# A nanobody against an Asp23/Gls24 family stress protein

The surface covered by this nanobody was a pair of helical stretches and the loops beside them, where hydrophobic side chains lay among arginines and exposed backbone. It belonged to an Asp23/Gls24 family envelope stress response protein from Pseudonocardiaceae bacterium YIM PH 21723, possibly a single domain of it.

Target sequence: MTAVLDAGVTGRTTISDAVVRRLATAALREVEGVRDNDQVSAQVLGHRVVLSTRFAVAYPQSVGAVTERVRQHLMDRVGAMTGLAVQRVDVRVARLVADGEQTRRVR

Starting nanobody: EVQLVESGGGQVETGGSLRLSCQASGSVSSIIAMAWFRQRPGKEREFVATIQVKNGKTTYGSSVKGRFTISRDNAKSTVYLQMNSLKPEDTAVYYCYALLADSESWGQGTQVTVSS

Folding the sequences together gives this model.
């Protein structure tokens, strides 16, 4: 048996899935055009994390533009705050919604 | 549990400088990162800067990069935000933030007002 490396027992804090999920959720709420912004999951594995999120896009925002902003923003914010490597951000757009609060006419 | 106390806010003229301080107390050895956020009038709270405790790595929001510097005094569990070349749009309540493995803490905020 070679030397036992104690990365998991160094006394360093392993960031929980729940904390990363809360950080990612807060970051998701910072992105313009995102609705239903409370569906985020995080899986922390060692020094890496996979994020998954599902949300609605506020019309008339572009789905592609919003999705790209979400992916980049979550990777950047979670990585900066936690030091984890964000391996992947899986993004699904569930639907488009009318944001009547921001339109000129609401029926 | 971590408690955060901000200081150093106030009023300053455009082009001026301020230095914010945030002292952490409580379970400070458990802090993973410290950060500053701000809330400008009528806006959502936004990220300003963060420093990772383990390696000192800093990251900045795009609107403050090059003008603001976050730093940390490891011995005192204190984080600073040096704000230079201040603009009226930097007027906001600035919040200190600490990230722990299972929780997060926020300060009460300190007002920064940049006058024309």
């Amino acid at each position: 048996m070679t030397a036992v490396l104690d990365a998991g027992v160094t006394g360093r804090t392993t960031i929980s899935d729940a904390v990363v999920r809360r950080l990612a959720t807060a970051a998701l709420r910072e992105v313009e055009g995102v609705r239903d912004n409370d569906q985020v999951s995080a899986q922390v594995l060692g020094h890496r994390v996979v994020l998954s999120t599902r949300f609605a896009v506020a019309y008339p925002q572009s789905v592609g533009a919003v999705t790209e902003r979400v992916r980049q923003h979550l990777m950047d914010r979670v990585g900066a705050m936690t030091g984890l490597a964000v391996q992947r951000v899986d993004v699904r757009v569930a639907r488009l919604v009318a944001d009547g609060e921001q339109t000129r006419r609401v029926r | 549990e971590v408690q955060l106390v901000e200081s150093g806010g106030g009023q300053v003229e455009t082009g001026g400088s301020l230095r914010l301080s945030c002292q952490a107390s409580g379970s400070v050895s458990s802090i993973i990162a410290m950060a500053w956020f701000r809330q400008r009038p009528g806006k959502e709270r936004e990220f300003v800067a963060t420093i990772q405790v383990k390696n000192g790595k800093t990251t900045y929001g795009s609107s403050v990069k090059g003008r603001f510097t976050i730093s940390r005094d490891n011995a005192k569990s204190t984080v600073y935000l040096q704000m230079n070349s201040l603009k009226p749009e930097d007027t906001a309540v600035y919040y200190c933030y600490a990230l722990l493995a299972d929780s997060e803490s926020w300060g009460q905020g300190t007002q920064v007002t940049v006058s024309s």

All structures and binding effects here are model predictions, and none was measured. Numbering runs sequentially along each chain and follows no antibody scheme.

At the start, the binder's Ala35, Phe37, Thr50, Tyr97 and Leu99 gathered around target Met81. Binder Ile32 lay against target Ile15, while Gln52 and Ala101 hydrogen-bonded to target Ala80 and Ser16, respectively. Each trial altered the best design so far, called the incumbent.

## Trial 1: Asp102Ser and Ser103Tyr

In the Asp102Ser and Ser103Tyr variant, predicted recognition of the target was better. Both positions lay in CDR3. Before and after, residue 102 only grazed target Ser16, Val19 and Arg22, and residue 103 only the latter two, so the contacts did not explain the gain. This variant became the incumbent.

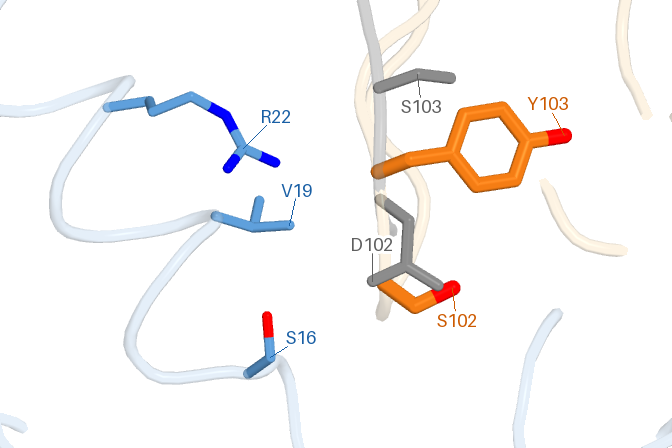
Asp102Ser and Ser103Tyr beside target Ser16, Val19 and Arg22, with old side chains gray, new ones orange and target residues blue. Dashes in these pictures mark polar contacts in a single prediction; the description keeps to bonds found in a majority of the models.

## Trial 2: Thr50Asp and Ser102Gly

The computed verdict on Thr50Asp with Ser102Gly was greatly reduced binding. Thr50, in CDR2, had rested against target Ala80 and Met81. The nanobody now docked elsewhere, with Asp50 brushing target Val63 and Leu96, and Gly102 brushing target Ala98 and Glu101. A carboxylate would be costly to bury in the original hydrophobic patch, though the glycine may also have loosened CDR3.

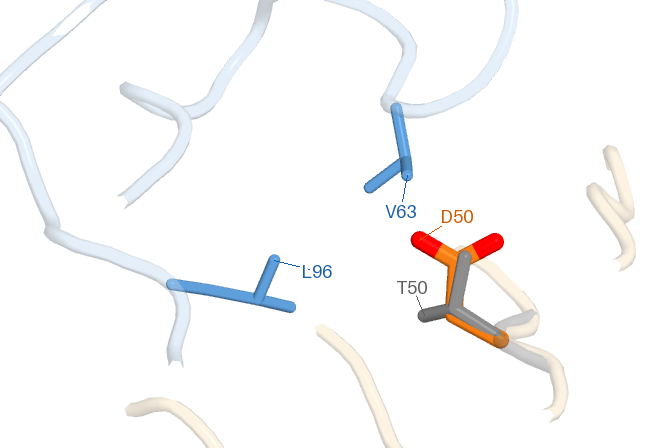
Thr50Asp near target Val63 and Leu96, with the old binder laid onto the new pose.

## Trial 3: Val53Ile and Lys54Arg

As a result of Val53Ile and Lys54Arg, predicted affinity was essentially neither gained nor lost. Neither CDR2 position had touched the target consistently. Ile53 now reached target Leu5, and Arg54 skimmed Leu5 and Thr10, but these peripheral contacts apparently added little. The incumbent stayed.

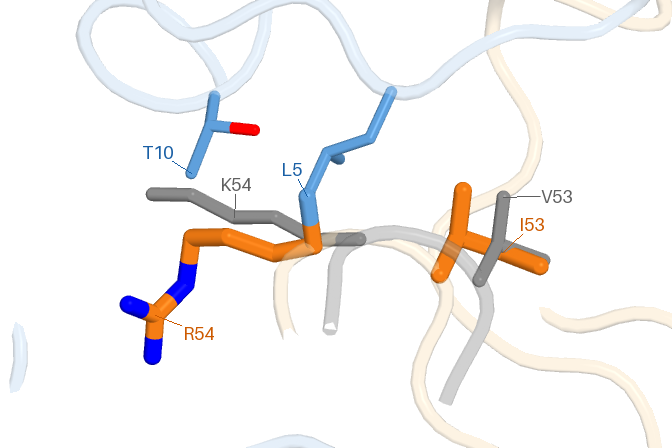
Val53Ile and Lys54Arg with target Leu5 and Thr10.

## Trial 4: Leu99Val and Ala101Ser

Leu99Val and Ala101Ser, both in CDR3, hardly changed modelled binding. In the incumbent, Leu99 leaned on target Thr82, whereas the shorter valine met Leu23. Binder Tyr97 also gained Leu23, and Ala33 gained target Met81. Ser101 preserved the main-chain hydrogen bonding to target Ser16. The repacking brought no net advantage, and the pair was not kept.

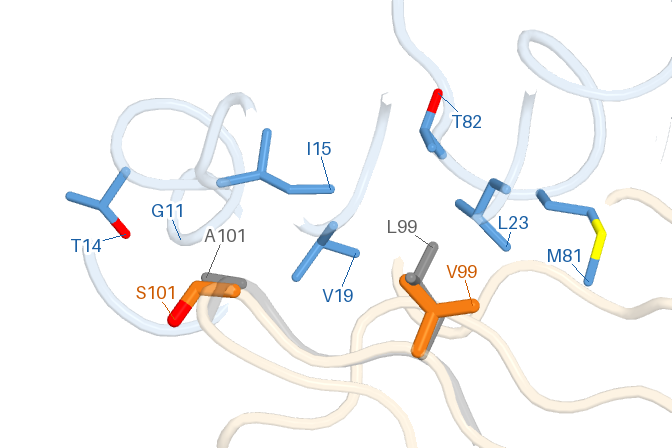
Leu99Val and Ala101Ser among target residues including Ile15, Leu23, Met81 and Thr82.

## Trial 5: Lys54Arg and Leu99Trp

Lys54Arg with Leu99Trp seemed to hurt predicted binding badly. Trp99 spread across target Ile15, Val19 and Leu23, Arg54 just reached target Asp6, and the pose shifted. Binder Glu44, Thr59 and Tyr60 made new contacts, but Ile32, Phe37 and Phe47 lost their hold on target Ile15, Met81 and Arg77, respectively. Since Arg54 had been tolerated earlier, the likelier cause was a bulky indole prying the surfaces apart.

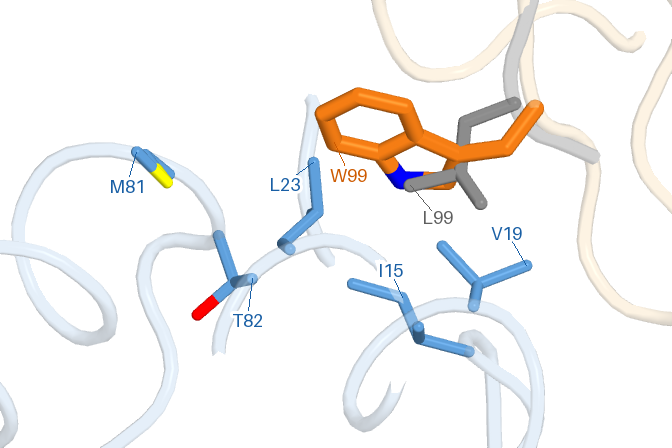
Leu99Trp with target Ile15, Val19, Leu23, Met81 and Thr82, the old binder laid onto the new pose.

## Trial 6: Gln52Met and Ala101Trp

The Gln52Met and Ala101Trp variant, set against the incumbent, was a far weaker binder in the model. Gln52 had hydrogen-bonded to the backbone of target Gly79 and Ala80, and Ala101 to Ser16. The variant could not be placed reliably, so its contacts were unknown. Methionine lacks the amide's hydrogen-bond donor, and tryptophan may have crowded the target loop; either could have been responsible.

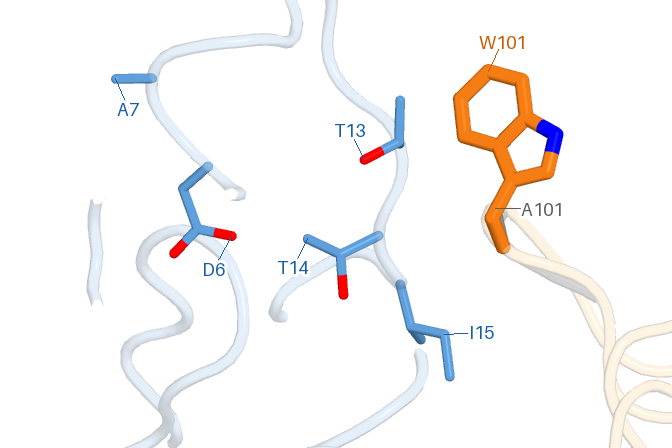
Ala101Trp with target Asp6, Ala7, Thr13, Thr14 and Ile15.

## Trial 7: Ser29Val and Thr59Ile

With Ser29Val and Thr59Ile, predicted recognition was poorer. Position 29, in CDR1, stayed clear of the target. Ile59, in CDR2, added target Asp76 to the existing Ala80 contact, and binder Ala33 gained Met81. However, binder Phe37 lost Met81, Thr50 lost Ala80, and Gln52 lost its bond to Gly79. Extra contact at the rim seemed to have come at the centre's expense.

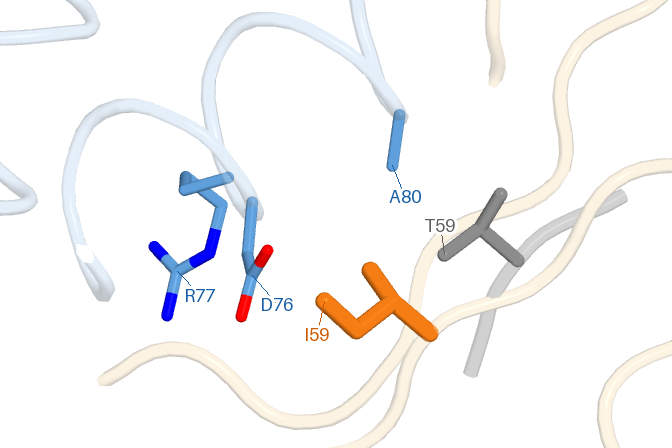
Thr59Ile beside target Asp76, Arg77 and Ala80.

## Trial 8: Ile32Gln and Glu104Asp

The model's verdict on Ile32Gln with Glu104Asp was reduced binding. Gln32, in CDR1, still lay against target Ile15, and Asp104, in CDR3, kept the salt bridge to target Arg22. Binder Tyr97 gained Leu23, while Gln52 let go of Gly79. A polar amide is a poor partner for isoleucine, and aspartate has less reach than glutamate, so both edits were plausible contributors.

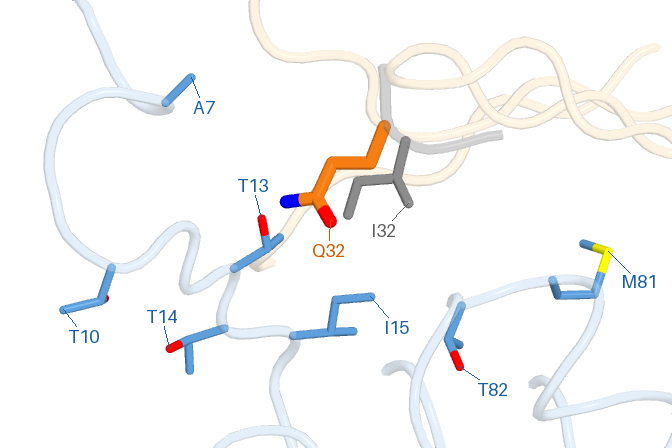
Ile32Gln among target residues including Thr14, Ile15, Met81 and Thr82.

## Trial 9: Ile32Leu and Thr50Met

As a result of Ile32Leu and Thr50Met, predicted affinity was lost. The nanobody adopted a different pose. Leu32 left target Ile15 to contact and hydrogen-bond with the target's Tyr59, and Met50 exchanged Ala80 and Met81 for target Tyr59 and Leu96. Both replacements were hydrophobic, which suggested that shape also mattered at the original site.

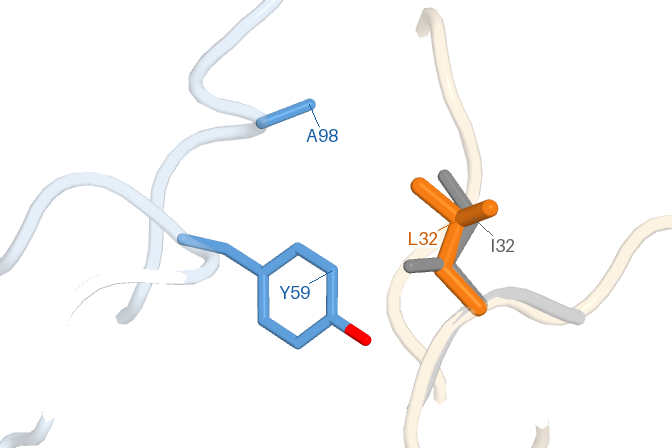
Ile32Leu with target Tyr59 and Ala98, the old binder laid onto the new pose.

## Trial 10: Ser30Leu and Ala101Gln

Ser30Leu and Ala101Gln together hurt modelled binding. Position 30, in CDR1, made no lasting contact either way. Gln101 kept the bonding to target Ser16, lay along Thr13 and Thr14, and hydrogen-bonded to the Thr14 backbone. These additions did not explain the loss, though an exposed leucine or an immobilised glutamine could each carry a cost.

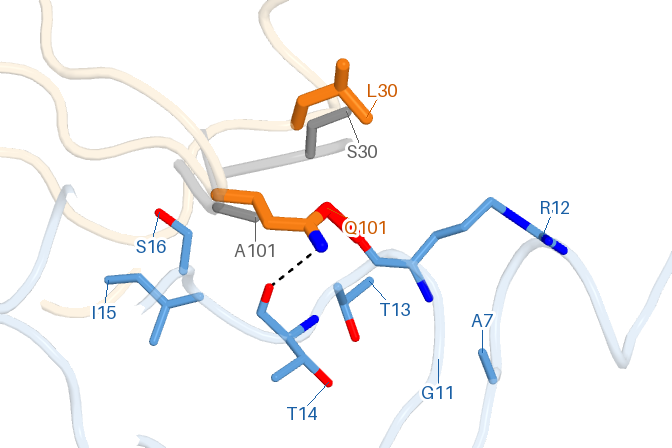
Ser30Leu and Ala101Gln, with the target loop from Gly11 to Ser16.

## Trial 11: Thr50Ser and Leu100Phe

Thr50Ser with Leu100Phe appeared to weaken binding in the prediction. Without threonine's methyl group, Ser50 only grazed target Ala80 and Met81, and binder Gln52 lost its bond to Gly79. In CDR3, Leu100 had brushed target Ile15 and Val19, and Phe100 brushed only Val19. Looser packing at position 50 was a reasonable explanation, although that edit was not isolated.

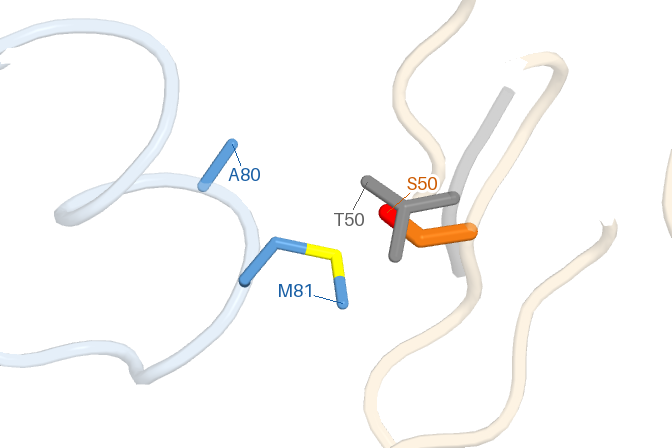
Thr50Ser beside target Ala80 and Met81.

## Trial 12: Val53Ile and Leu99Val

Set against the incumbent, the Val53Ile and Leu99Val variant was a stronger predicted binder. The pose shifted, with Ile53 reaching target Leu5 and position 99 trading Thr82 for Leu23. Binder Ala33 gained Met81, and Tyr97 gained Leu23. Each edit had appeared in a neutral pair with much the same contacts, so the benefit may have required both, or their earlier partners may have masked it. This became the incumbent.

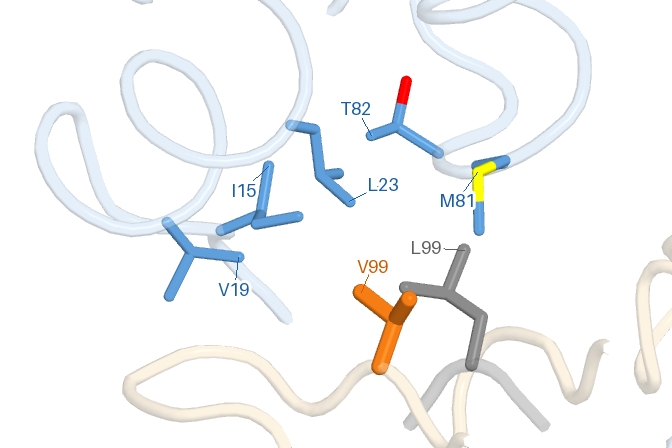
Leu99Val among target Ile15, Val19, Leu23, Met81 and Thr82.

## Trial 13: Ala35Gly and Tyr103Phe

In the Ala35Gly and Tyr103Phe variant, computed recognition was much poorer. Phe103 skimmed target Val19 and Arg22 just as the tyrosine had. Gly35, in CDR1, gave up alanine's light touch on target Met81. Binder Ala33 and Thr50 also lost Met81, and Ile32 lost Thr82, although Phe47 gained Ala80. The Ala35 methyl may have braced the pocket around Met81, but a role for the tyrosine hydroxyl could not be excluded.

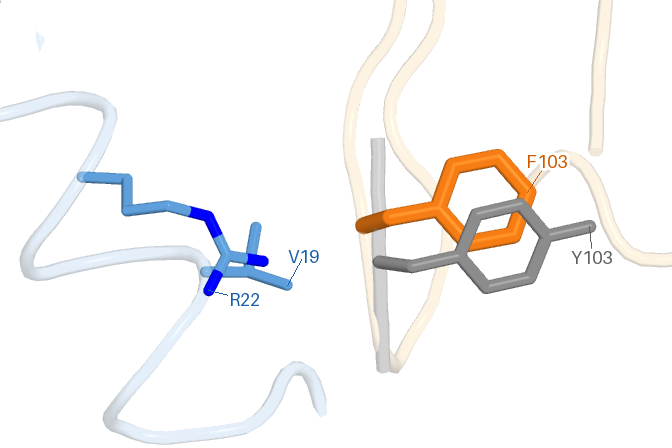
Tyr103Phe beside target Val19 and Arg22.

## Trial 14: Ala33Thr and Thr59Tyr

The predicted verdict on Ala33Thr with Thr59Tyr was improved binding. Thr33, in CDR1, kept alanine's contact with target Met81 and added a hydrogen bond to its backbone. Binder Tyr59 covered target Asp76 as well as Ala80, while Gln52 lost its packing against Ala80. Threonine's hydroxyl and methyl seemed well suited to Met81. Ile59 had also reached Asp76 in a weaker variant, so that contact alone was no guarantee. Both edits entered the incumbent.

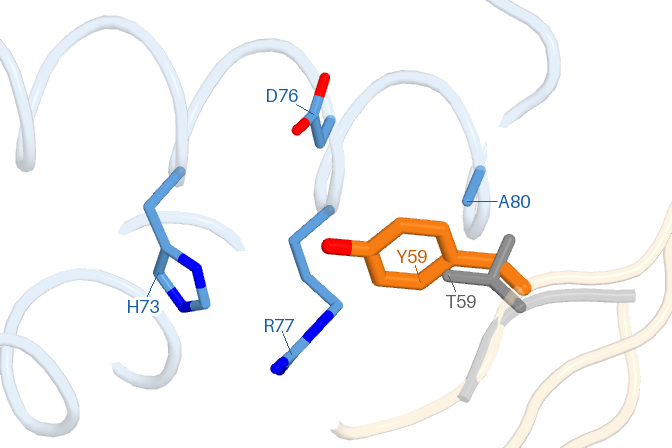
Thr59Tyr with target His73, Asp76, Arg77 and Ala80.

## Trial 15: Lys54Arg and Ser102Asp

Lys54Arg and Ser102Asp left predicted affinity about where it was. Arg54 found no stable partner, and the restored Asp102 remained at the fringe of target Ser16, Val19 and Arg22. This tolerance hinted that Tyr103 had mattered more in the first trial, although the background had since changed. Neither edit was retained.

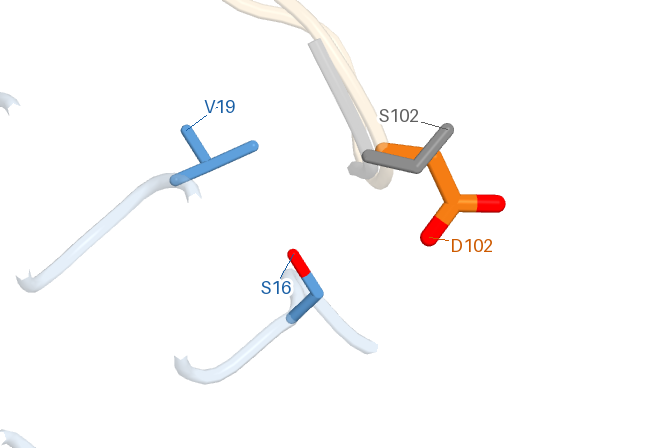
Ser102Asp near target Ser16 and Val19, with the old binder laid onto the new pose.

## Trial 16: Ala101Ser and Glu104Asp

Ala101Ser and Glu104Asp lowered modelled binding. Ser101 kept the backbone-to-backbone bond with target Ser16 but lost the further bond to that residue. Asp104 held its salt bridge to target Arg22 but gave up glutamate's packing against Val19, and binder Ile32 lost Thr82. Ser101 had been tolerated once, whereas both Asp104 variants fell back, which pointed tentatively to the shortened acid.

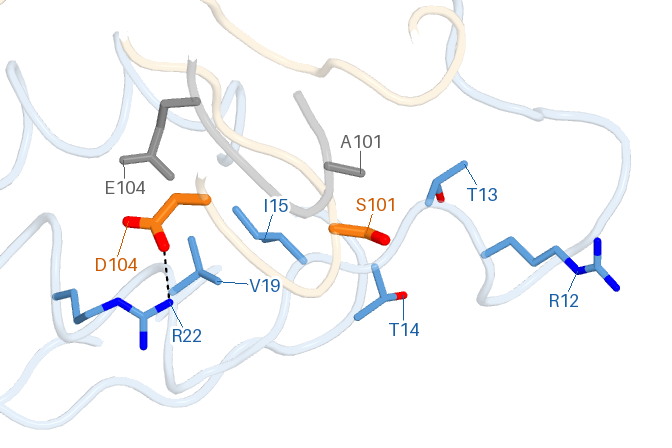
Ala101Ser and Glu104Asp with target residues including Thr14, Ile15, Val19 and Arg22.

## Trial 17: Thr33Ser and Thr50Leu

Thr33Ser with Thr50Leu seemed very damaging to predicted binding. Ser33 still hydrogen-bonded to the backbone of target Met81 but no longer packed against it. Leu50 kept Met81 and swapped Ala80 for Leu23. Binder Gln52 regained packing with Ala80, but Tyr59 lost Asp76 and Tyr97 lost Met81. Shrinking one wall of the pocket while enlarging another probably spoiled its fit.

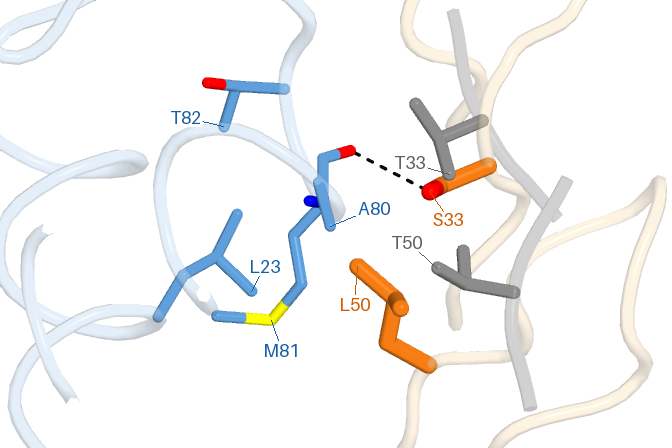
Thr33Ser and Thr50Leu with target Leu23, Ala80, Met81 and Thr82.

## The resulting design

The best design was the incumbent from trial 14, carrying Ala33Thr, Val53Ile, Thr59Tyr, Leu99Val, Asp102Ser and Ser103Tyr. It was predicted to bind far better than the starting nanobody, and its interface was modelled with confidence.

Final nanobody: EVQLVESGGGQVETGGSLRLSCQASGSVSSIITMAWFRQRPGKEREFVATIQIKNGKTYYGSSVKGRFTISRDNAKSTVYLQMNSLKPEDTAVYYCYAVLASYESWGQGTQVTVSS

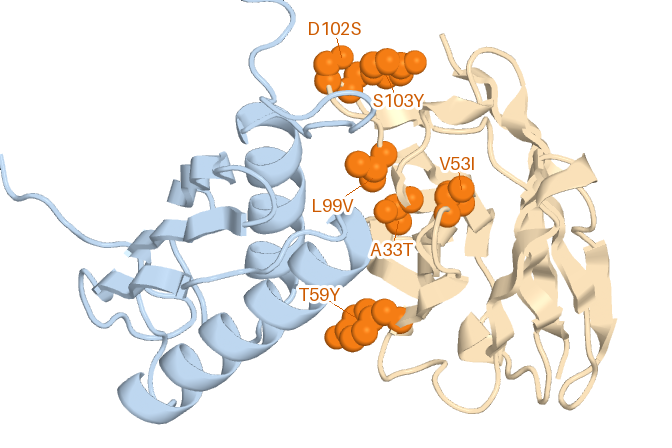
The final complex, with the target pale blue, the binder pale orange and side chains that differ from the start as orange spheres.

## What this target wants from a binder

The predictions favored a snug pocket around target Met81, lined by binder Thr33, Phe37, Phe47, Thr50 and Tyr97. Threonine suited position 33, where it both packed and hydrogen-bonded. Every variant that replaced Thr50 fell back, whether the substitute was smaller, larger or charged. Around this core, the models favored Ile32 against target Ile15 and Thr82, a compact Val99 against Leu23, and an aromatic Tyr59 over Asp76 and Ala80.

The favored polar anchors were the Gln52 amide on the backbone of target Gly79 and Ala80, a small residue at 101 with its main chain bonded to Ser16, and Glu104, long enough to cover Val19 while pairing with Arg22. Framework Glu44 added a salt bridge to target Arg29. Ile53 and Tyr103 came with predicted gains, though their roles remained unclear, and positions 54 and 102 tolerated the Lys/Arg and Ser/Asp exchanges.

Because edits always came in pairs, individual blame was an inference. With that caveat, the predictions argued against tryptophan at 99 or 101, glycine at 35, aspartate at 104, and replacing Ile32, Thr50 or Gln52. They gave little reward for extra contacts at the rim when the fit around Met81 was disturbed.